Mutating a minibinder against ribosomal protein uS8

The target is small ribosomal subunit protein uS8 from the Parcubacteria group.

Target sequence: MDPVSDMFIRIKNAQRAGHQRVQIPYSRLKHEIAKVLERHGFLDQIERRGKRVRKVLEVGLKGGKDAPAVHDIAFISKPSRRLYSSWRELRAHGRRGIVVVSTPKGVMSGAEARAAKVGGELIAEVW

Starting binder sequence: GEEEIEEEVEEEFREFQERFLPQFKDPEEARAAREFARQMKNLFRNALRREGKVDKEEFLEEGRIGLQHRRKRLREEREERREERQ

Structure prediction before any mutation:
């Protein structure tokens, strides 16, 4: 399974179950994605744990089962098809919440990428 | 009109391909670069249709930077898979 898809599935499942935290196998990309989600109010208390080959990313979930901060995550790019967007077209994505974009200037939301006038690969929509 | 737009799109796409794609020697990177280039062609066409005129130099530079970013992401994905096997 694609590692980023795995991250999102873990977040969706933990949020649905009402857990307060979820652990995700660490990567730099996943950490950058989590920071975007934290900055936009979907996650909190992002922590790296462990050492060397067993690093994990631990993130906090908000709202519990009754008022979840993360309602859903829809994948945009997949291993079979990477979708790129110019900053000129980013407004069409993330209308329900945000779109997460991987850009040369870092991972950011669609709104942030548009303001910075950089395009990138569309990772997912989160709302 | 539409015919003039398509001529401009084909010219820019050819220029982009000739300038930037030959540098990708790794087969997987070359394939990703060609796929990226096709998406850039569509983005250019859409911008031309919407705005009637596009700063070509700015668009080519955005494309160059995006192409290098795609290469970097592909290499990072391969490294991440290697680490998972350990």
């Amino acid at each position: 399974m694609d590692p980023v898809s795995d991250m999102f599935i873990r977040i969706k499942n933990a949020q649905r179950a009402g857990h307060q935290r979820v652990q995700i196998p660490y990567s730099r990309l996943k950490h950058e994605i989590a920071k975007v989600l934290e900055r936009h109010g979907f996650l909190d208390q992002i922590e790296r744990r462990g050492k060397r080959v067993r690093k994990v990313l631990e993130v906090g979930l908000k709202g519990g089962k009754d008022a979840p901060a993360v309602h859903d995550i829809a994948f945009i790019s997949k291993p079979s098809r990477r979708l790129y967007s110019s900053w000129r077209e980013l407004r069409a994505h993330g209308r329900r919440g945000i779109v997460v974009v991987s850009t040369p200037k870092g991972v950011m939301s669609g709104a942030e990428a548009r303001a910075a006038k950089v395009g990138g690969e569309l990772i997912a929509e989160v709302w | 009109g539409e015919e003039e737009i398509e001529e401009e799109v084909e010219e820019e796409f050819r220029e982009f391909q000739e300038r930037f794609l030959p540098q990708f020697k790794d087969p997987e990177e070359a394939r990703a670069a060609r796929e990226f280039a096709r998406q850039m062609k569509n983005l250019f066409r859409n911008a031309l249709r919407r705005e009637g005129k596009v700063d070509k130099e700015e668009f080519l530079e955005e494309g160059r930077i995006g192409l290098q970013h795609r290469r970097k992401r592909l290499r990072e994905e391969r490294e991440e898979r290697r680490e998972e096997r350990q």

Nothing here was measured in an experiment; all structures and binding effects are computed predictions.

The first baseline is the starting binder, whose E62, in helix 3, forms a salt bridge with target R88. Would ordering E62K give us a better binder? No, it is predicted to be far worse. Lysine only grazes target W87, and binder E58 loses its own bridge to R88. Putting a positive charge beside the arginine probably disrupts this whole patch, so E62 stays.

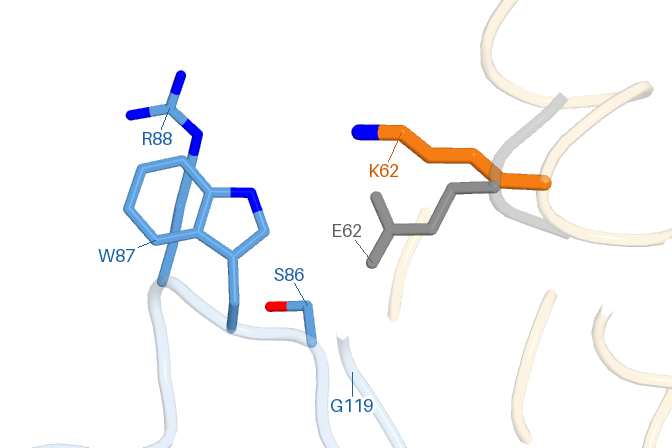
E62K is shown near target S86, W87, R88 and G119, with the old side chain in gray, the new one in orange and target residues in blue. Dashes in these pictures mark polar contacts in a single prediction; the text counts only contacts that most of the models share.

Binder H69, also in helix 3, hydrogen-bonds to target S102, including its backbone, and rests against S102, T103 and P104. Which direction does binding move with H69F? Steeply downward, in the prediction. Phenylalanine touches the same residues, but its ring has no nitrogen to form hydrogen bonds. That suggests filling the space is not enough here.

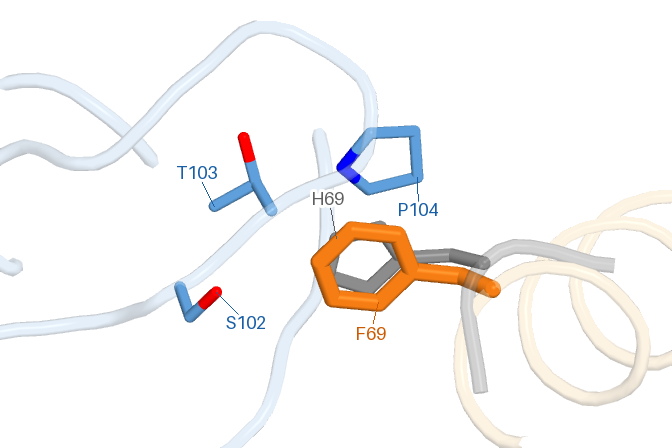
H69F is shown beside target S102, T103 and P104.

Besides H69 at target S102, helix 3 carries E80, which lies against target P3 and hydrogen-bonds to S27. Would H69K with E80A strengthen the binder's grip? No, the predicted grip is much weaker. The mutant cannot be placed on the target with confidence, so its contacts are unknown. Losing the histidine is a plausible cause, but E80A may contribute.

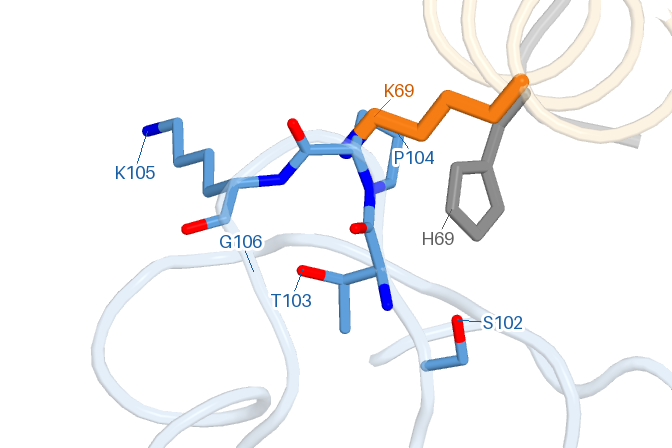
H69K is shown near target S102 to G106, with the mutant laid onto the baseline's pose.

In helix 2, binder L43 sits against target Y84, S85, S86 and E89. Should L43D be avoided? No, it boosts predicted binding, and this mutant becomes the baseline. Aspartate hydrogen-bonds to the backbone of target S86, while binder E62 gains contact with S86 and hydrogen bonds to the backbones of target W87 and G119. These polar contacts seem to outweigh the cost of placing a negative charge near target E89.

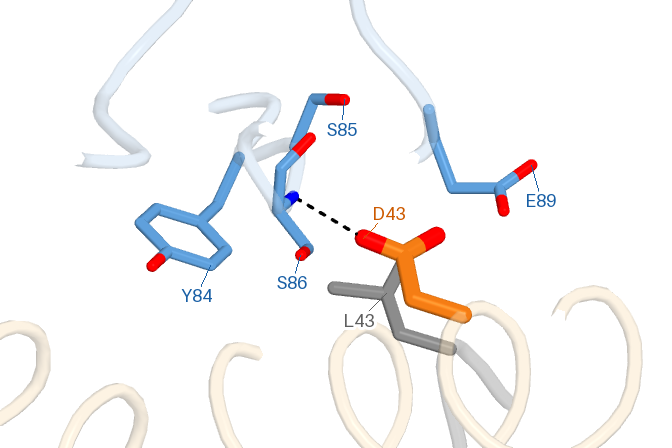
L43D is shown with target Y84, S85, S86 and E89.

Also in helix 2, binder F36 leans on target Y84, while Q39 hydrogen-bonds to the backbones of target R82 and Y84 and touches L83 and Y84. After F36Y and Q39R, how well does the binder bind? Probably far less well, by the prediction. Tyrosine still meets Y84, but arginine loses the backbone bonds and brings its charge close to target R81. Binder M40 also comes away from Y84. Q39R looks the likelier cause, though the pair cannot settle that.

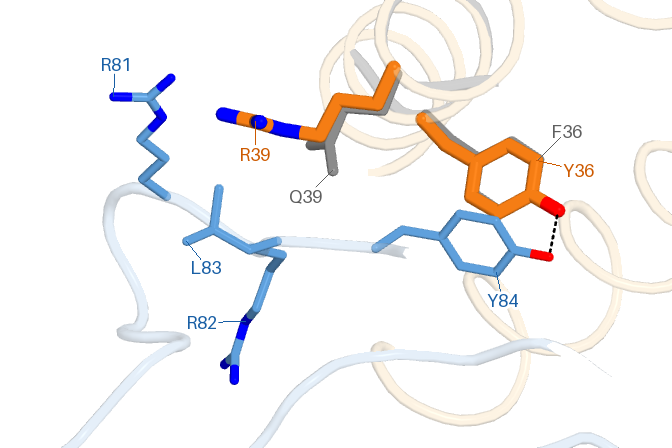
Q39R and F36Y are shown with target R81, R82, L83 and Y84.

Binder M40, in helix 2, contacts target Y84, and I65, in helix 3, contacts target P104. What is the expected affinity change for M40F with I65A? An increase, and both mutations join L43D in the baseline. Yet F40 only brushes Y84, and A65 hardly reaches P104. The contacts do not explain the gain, and neither mutation can be credited alone.

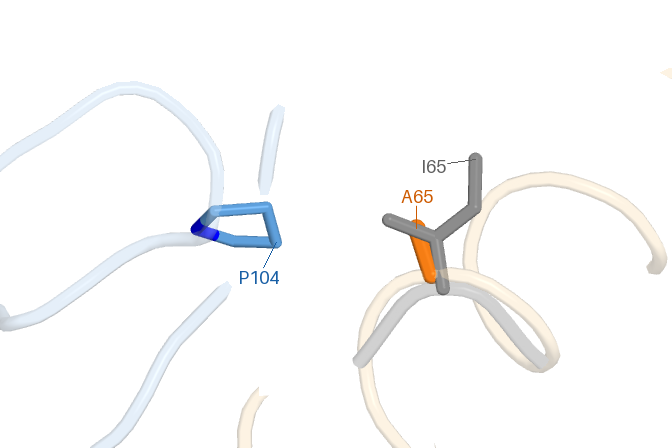
I65A is shown next to target P104.

Binder E12 and Q17 lie in helix 1 and make no lasting contact with the target. Would ordering E12L with Q17R give us a better binder? No, the prediction is for a roughly equivalent one, and the baseline is kept. Neither new side chain engages the target, which probably explains why the changes in charge matter so little.

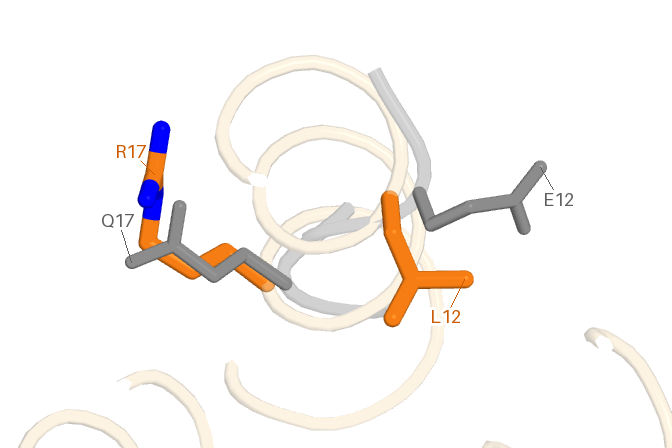
E12L and Q17R are shown, with no target residue close enough to draw.

Binder F59, in helix 3, makes only glancing contact with target R88. Which way does binding move with F59D? Sharply downward in the model, which finds no reliable placement for the mutant. So light a contact hardly accounts for this. The phenylalanine may instead support the binder's own helical packing, a job that a small charged side chain would do poorly.

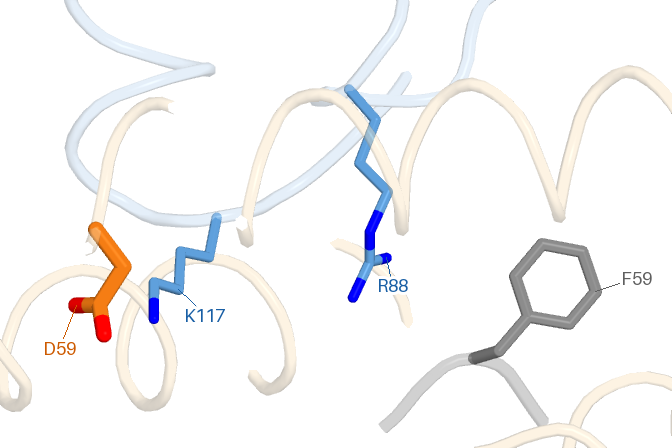
F59D is shown near target R88 and K117, with the mutant laid onto the baseline's pose.

Binder D43 bonds to the backbone of target S86 and sits near E89, while binder H69 bonds to target S102. Would D43Q with H69F tighten the grip? No, it is predicted to loosen it greatly. Glutamine looks well accommodated, bonding to the backbones of target Y84 and S86 without the charge conflict at E89. But F69 again lacks the bonds to S102. Since H69F was very costly alone, it could explain the loss, leaving the worth of D43Q open.

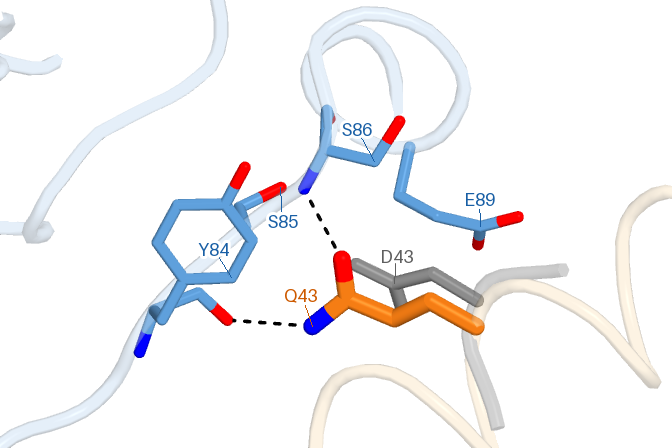
D43Q is shown with target Y84, S85, S86 and E89.

Binder D26 sits in a loop and has no persistent partner on the target. Should D26E be avoided? Not necessarily; it is predicted to be neutral, and the baseline keeps D26. Glutamate preserves the charge and adds a little length, but it finds no partner either, so the interface presumably feels little difference.

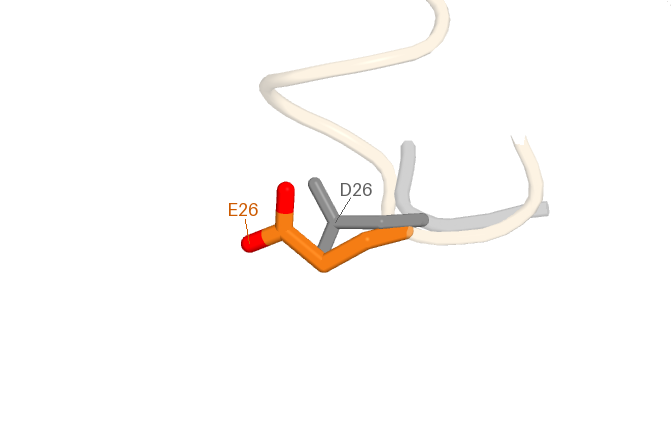
D26E is shown, with no target residue within drawing range.

Binder F36 rests on target Y84, and E58, in helix 3, forms a salt bridge with target R88. After F36R and E58D, how well does the binder bind? Probably much less well, according to the model. Arginine still lies against Y84, but aspartate scarcely reaches R88 and the bridge is gone. The right charge may be of little use on too short a side chain, although losing the aromatic ring at position 36 could also matter.

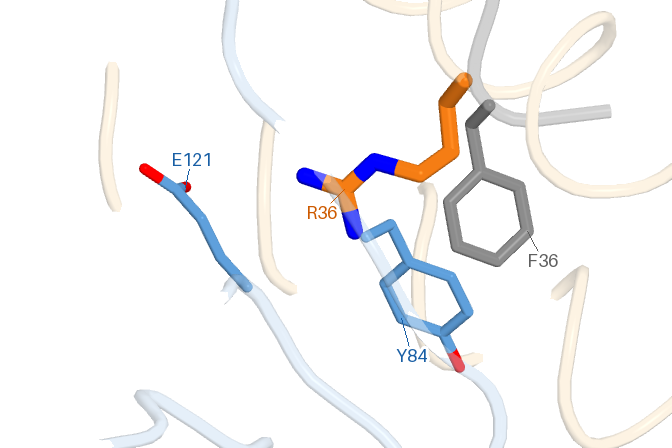
F36R is shown with target Y84 and E121.

In this baseline, binder E62 hydrogen-bonds to target S86 and the backbones of W87 and G119, and pairs with the charge of R88. What affinity change is expected for E62Y? A large decrease. Tyrosine settles against target S85, S86 and G119 but makes none of those polar interactions, and a new hydrogen bond from binder R70 to target Y84 does not make up for them. As with E62K, the missing carboxylate is the likely reason.

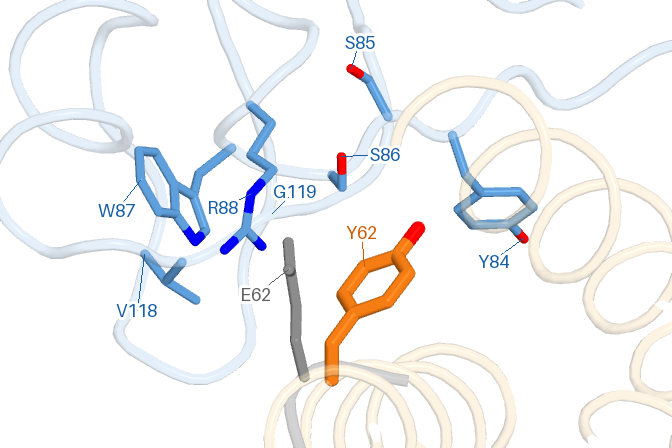
E62Y is shown among target Y84 to R88, V118 and G119.

Binder F36 contacts target Y84, and binder E62 ties together target S86, W87, R88 and G119. Would ordering F36Y with E62P give us a better binder? No, the computed result is far worse, with no trustworthy arrangement of the complex. Proline removes the carboxylate and tends to break helices, so it is the stronger suspect. The effect of F36Y itself remains unresolved.

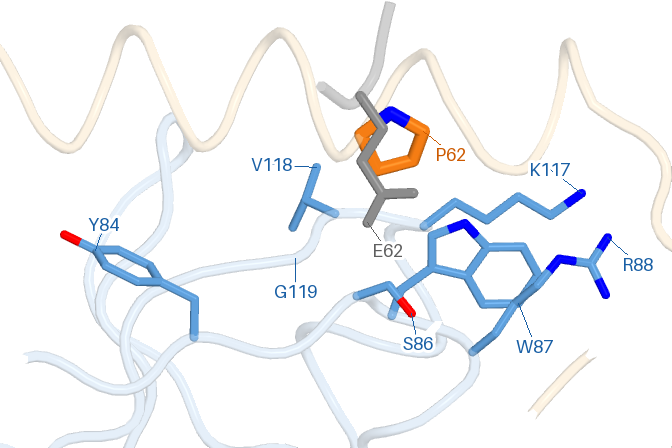
E62P is shown near target Y84, S86, W87, R88, K117, V118 and G119.

Binder Q39 bonds to the backbones of target R82 and Y84 and touches L83. Which direction does binding move with Q39K? Downward, in the prediction. Lysine keeps a bond to the Y84 backbone and lies against that residue, but loses R82 and L83. Glutamine's neutral amide can both donate and accept hydrogen bonds, which probably suits this stretch of backbone better than lysine or arginine, both positive and only able to donate.

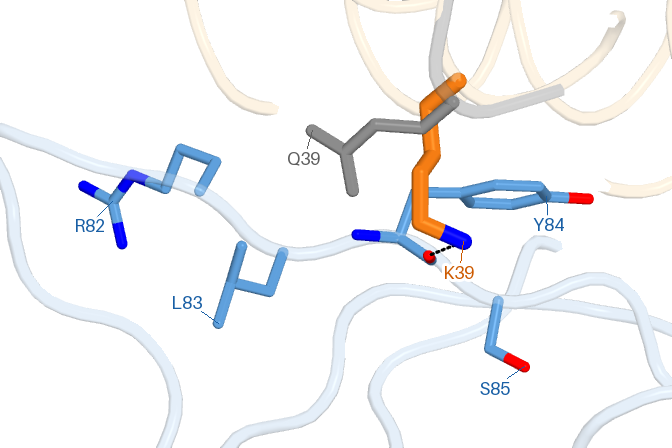
Q39K is shown with target R82, L83, Y84 and S85.

Binder E58 pairs with target R88, which its neighbor F59 just grazes. Would E58R with F59H strengthen the grip? No, the modelled grip weakens greatly. R58 gives up the salt bridge and approaches the like charge of target K117, while H59 still only grazes R88. Binder D43 and R50 also lose their bonds to the target backbone. Charge reversal is a reasonable explanation, but replacing F59 may hurt too.

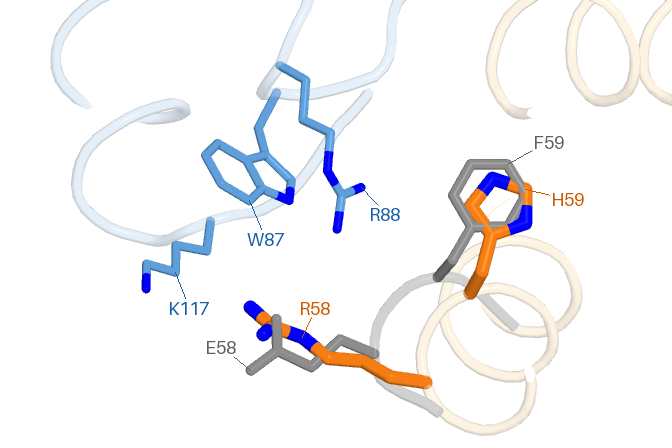
E58R and F59H are shown with target W87, R88 and K117.

Binder D43 holds the backbone of target S86, and binder H69 sits against the target's S102 to P104 segment. Should the combination of D43Q and H69K be avoided? Yes, predicted binding drops steeply, and no dependable binding position emerges. Flexible, charged lysine may be unable to copy histidine's compact fit to S102. Because D43Q again arrives with a change at position 69, its own effect stays unknown.

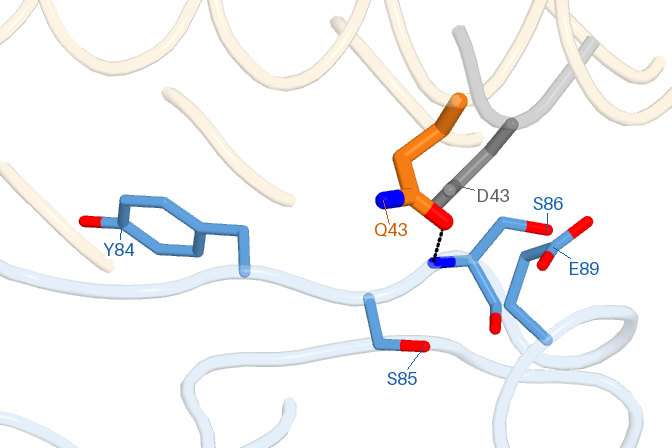
D43Q is shown near target Y84, S85, S86 and E89.

In helix 3, binder A65 hardly reaches target P104, and K72 has no stable contact with the target. After A65I and K72E, how well does the binder bind? Probably less well, the prediction says. The restored isoleucine rests on P104 again, while E72 stays out of contact, so more contact does not guarantee a gain. Both this mutant and the earlier gain with I65A fit a preference for a small residue here, but each involves a second mutation.

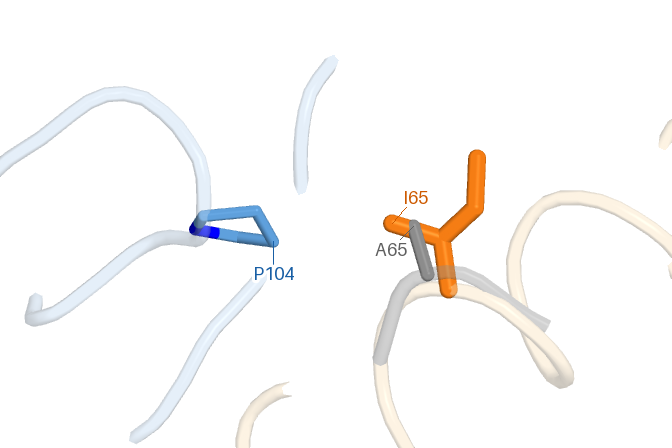
A65I is shown next to target P104.

Binder Q39 bonds to the backbones of target R82 and Y84, and binder H69 to target S102. What is the expected affinity change for Q39L with H69Q? A large decrease, and the model cannot say with confidence where the mutant sits. Leucine's side chain cannot form hydrogen bonds. Glutamine's can, but it may not reproduce histidine's geometry. Either change could be responsible.

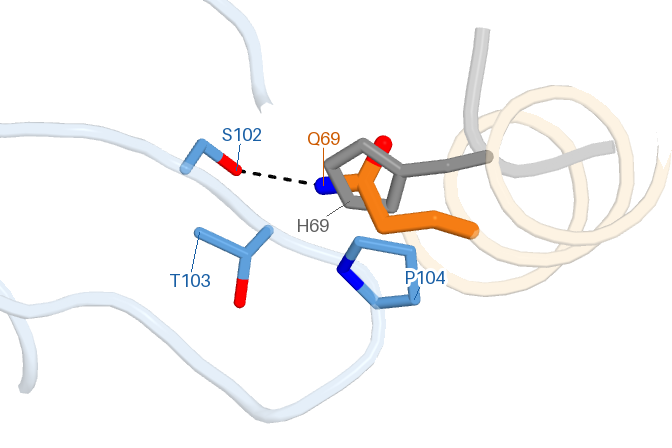
H69Q is shown beside target S102, T103 and P104.

Binder V54, in a loop, lightly touches target R88, the salt-bridge partner of binder E62. Would ordering V54I with E62K give us a better binder? No, it is predicted to be far worse, and its placement on the target is uncertain. E62K alone was very damaging in the starting binder, so the reversed charge is probably enough to explain this, and little can be said about V54I.

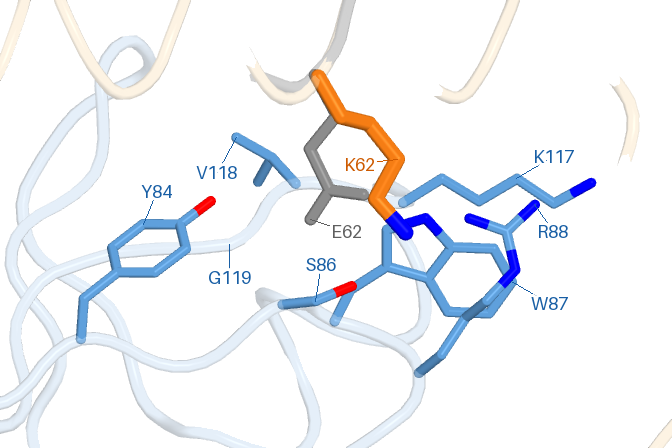
E62K is shown near target Y84, S86, W87, R88, K117, V118 and G119, with the mutant laid onto the baseline's pose.

The best design overall carries M40F, L43D and I65A. It is predicted to bind better than the starting binder, and its interface is modelled with confidence.

Best binder sequence: GEEEIEEEVEEEFREFQERFLPQFKDPEEARAAREFARQFKNDFRNALRREGKVDKEEFLEEGRAGLQHRRKRLREEREERREERQ

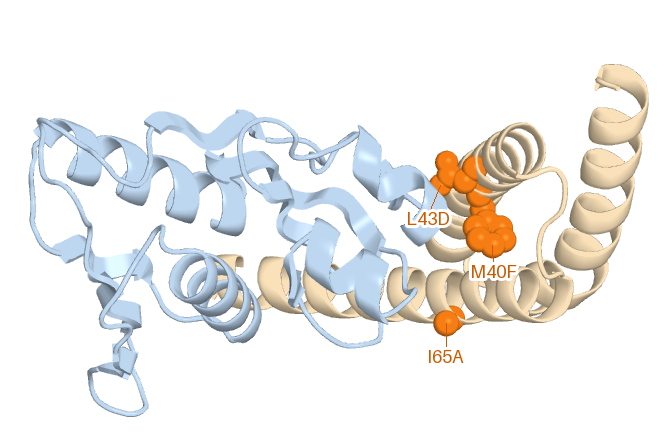
The whole complex is shown with the target in pale blue, the binder in pale orange and the side chains that differ from the start as orange spheres.

For this target, the predictions favor precisely placed polar groups on binder helices 2 and 3. Keep glutamate at binder position 62, where it meets target R88, S86 and nearby backbone, and histidine at 69, where it bonds to target S102. Keep glutamine at 39 for the backbones of target R82 and Y84, and prefer aspartate to leucine at 43 for the backbone of S86. Glutamate at 58, facing target R88, also looks preferable, though it was changed only in pairs.

In the model, binder F36 on target Y84 and salt bridges from binder R50 to target E89 and from binder E77 to target R82 round out the interface, but none was tested alone. The predictions also favor keeping binder F59 despite its slight contact, and taking F40 and A65 as a pair.

They argue against positive charge at binder positions 39 and 62, and probably 58, and against trading the hydrogen bonds at 62 or 69 for aromatic bulk. The mutations tried at binder positions 12, 17 and 26, away from the target, make little predicted difference.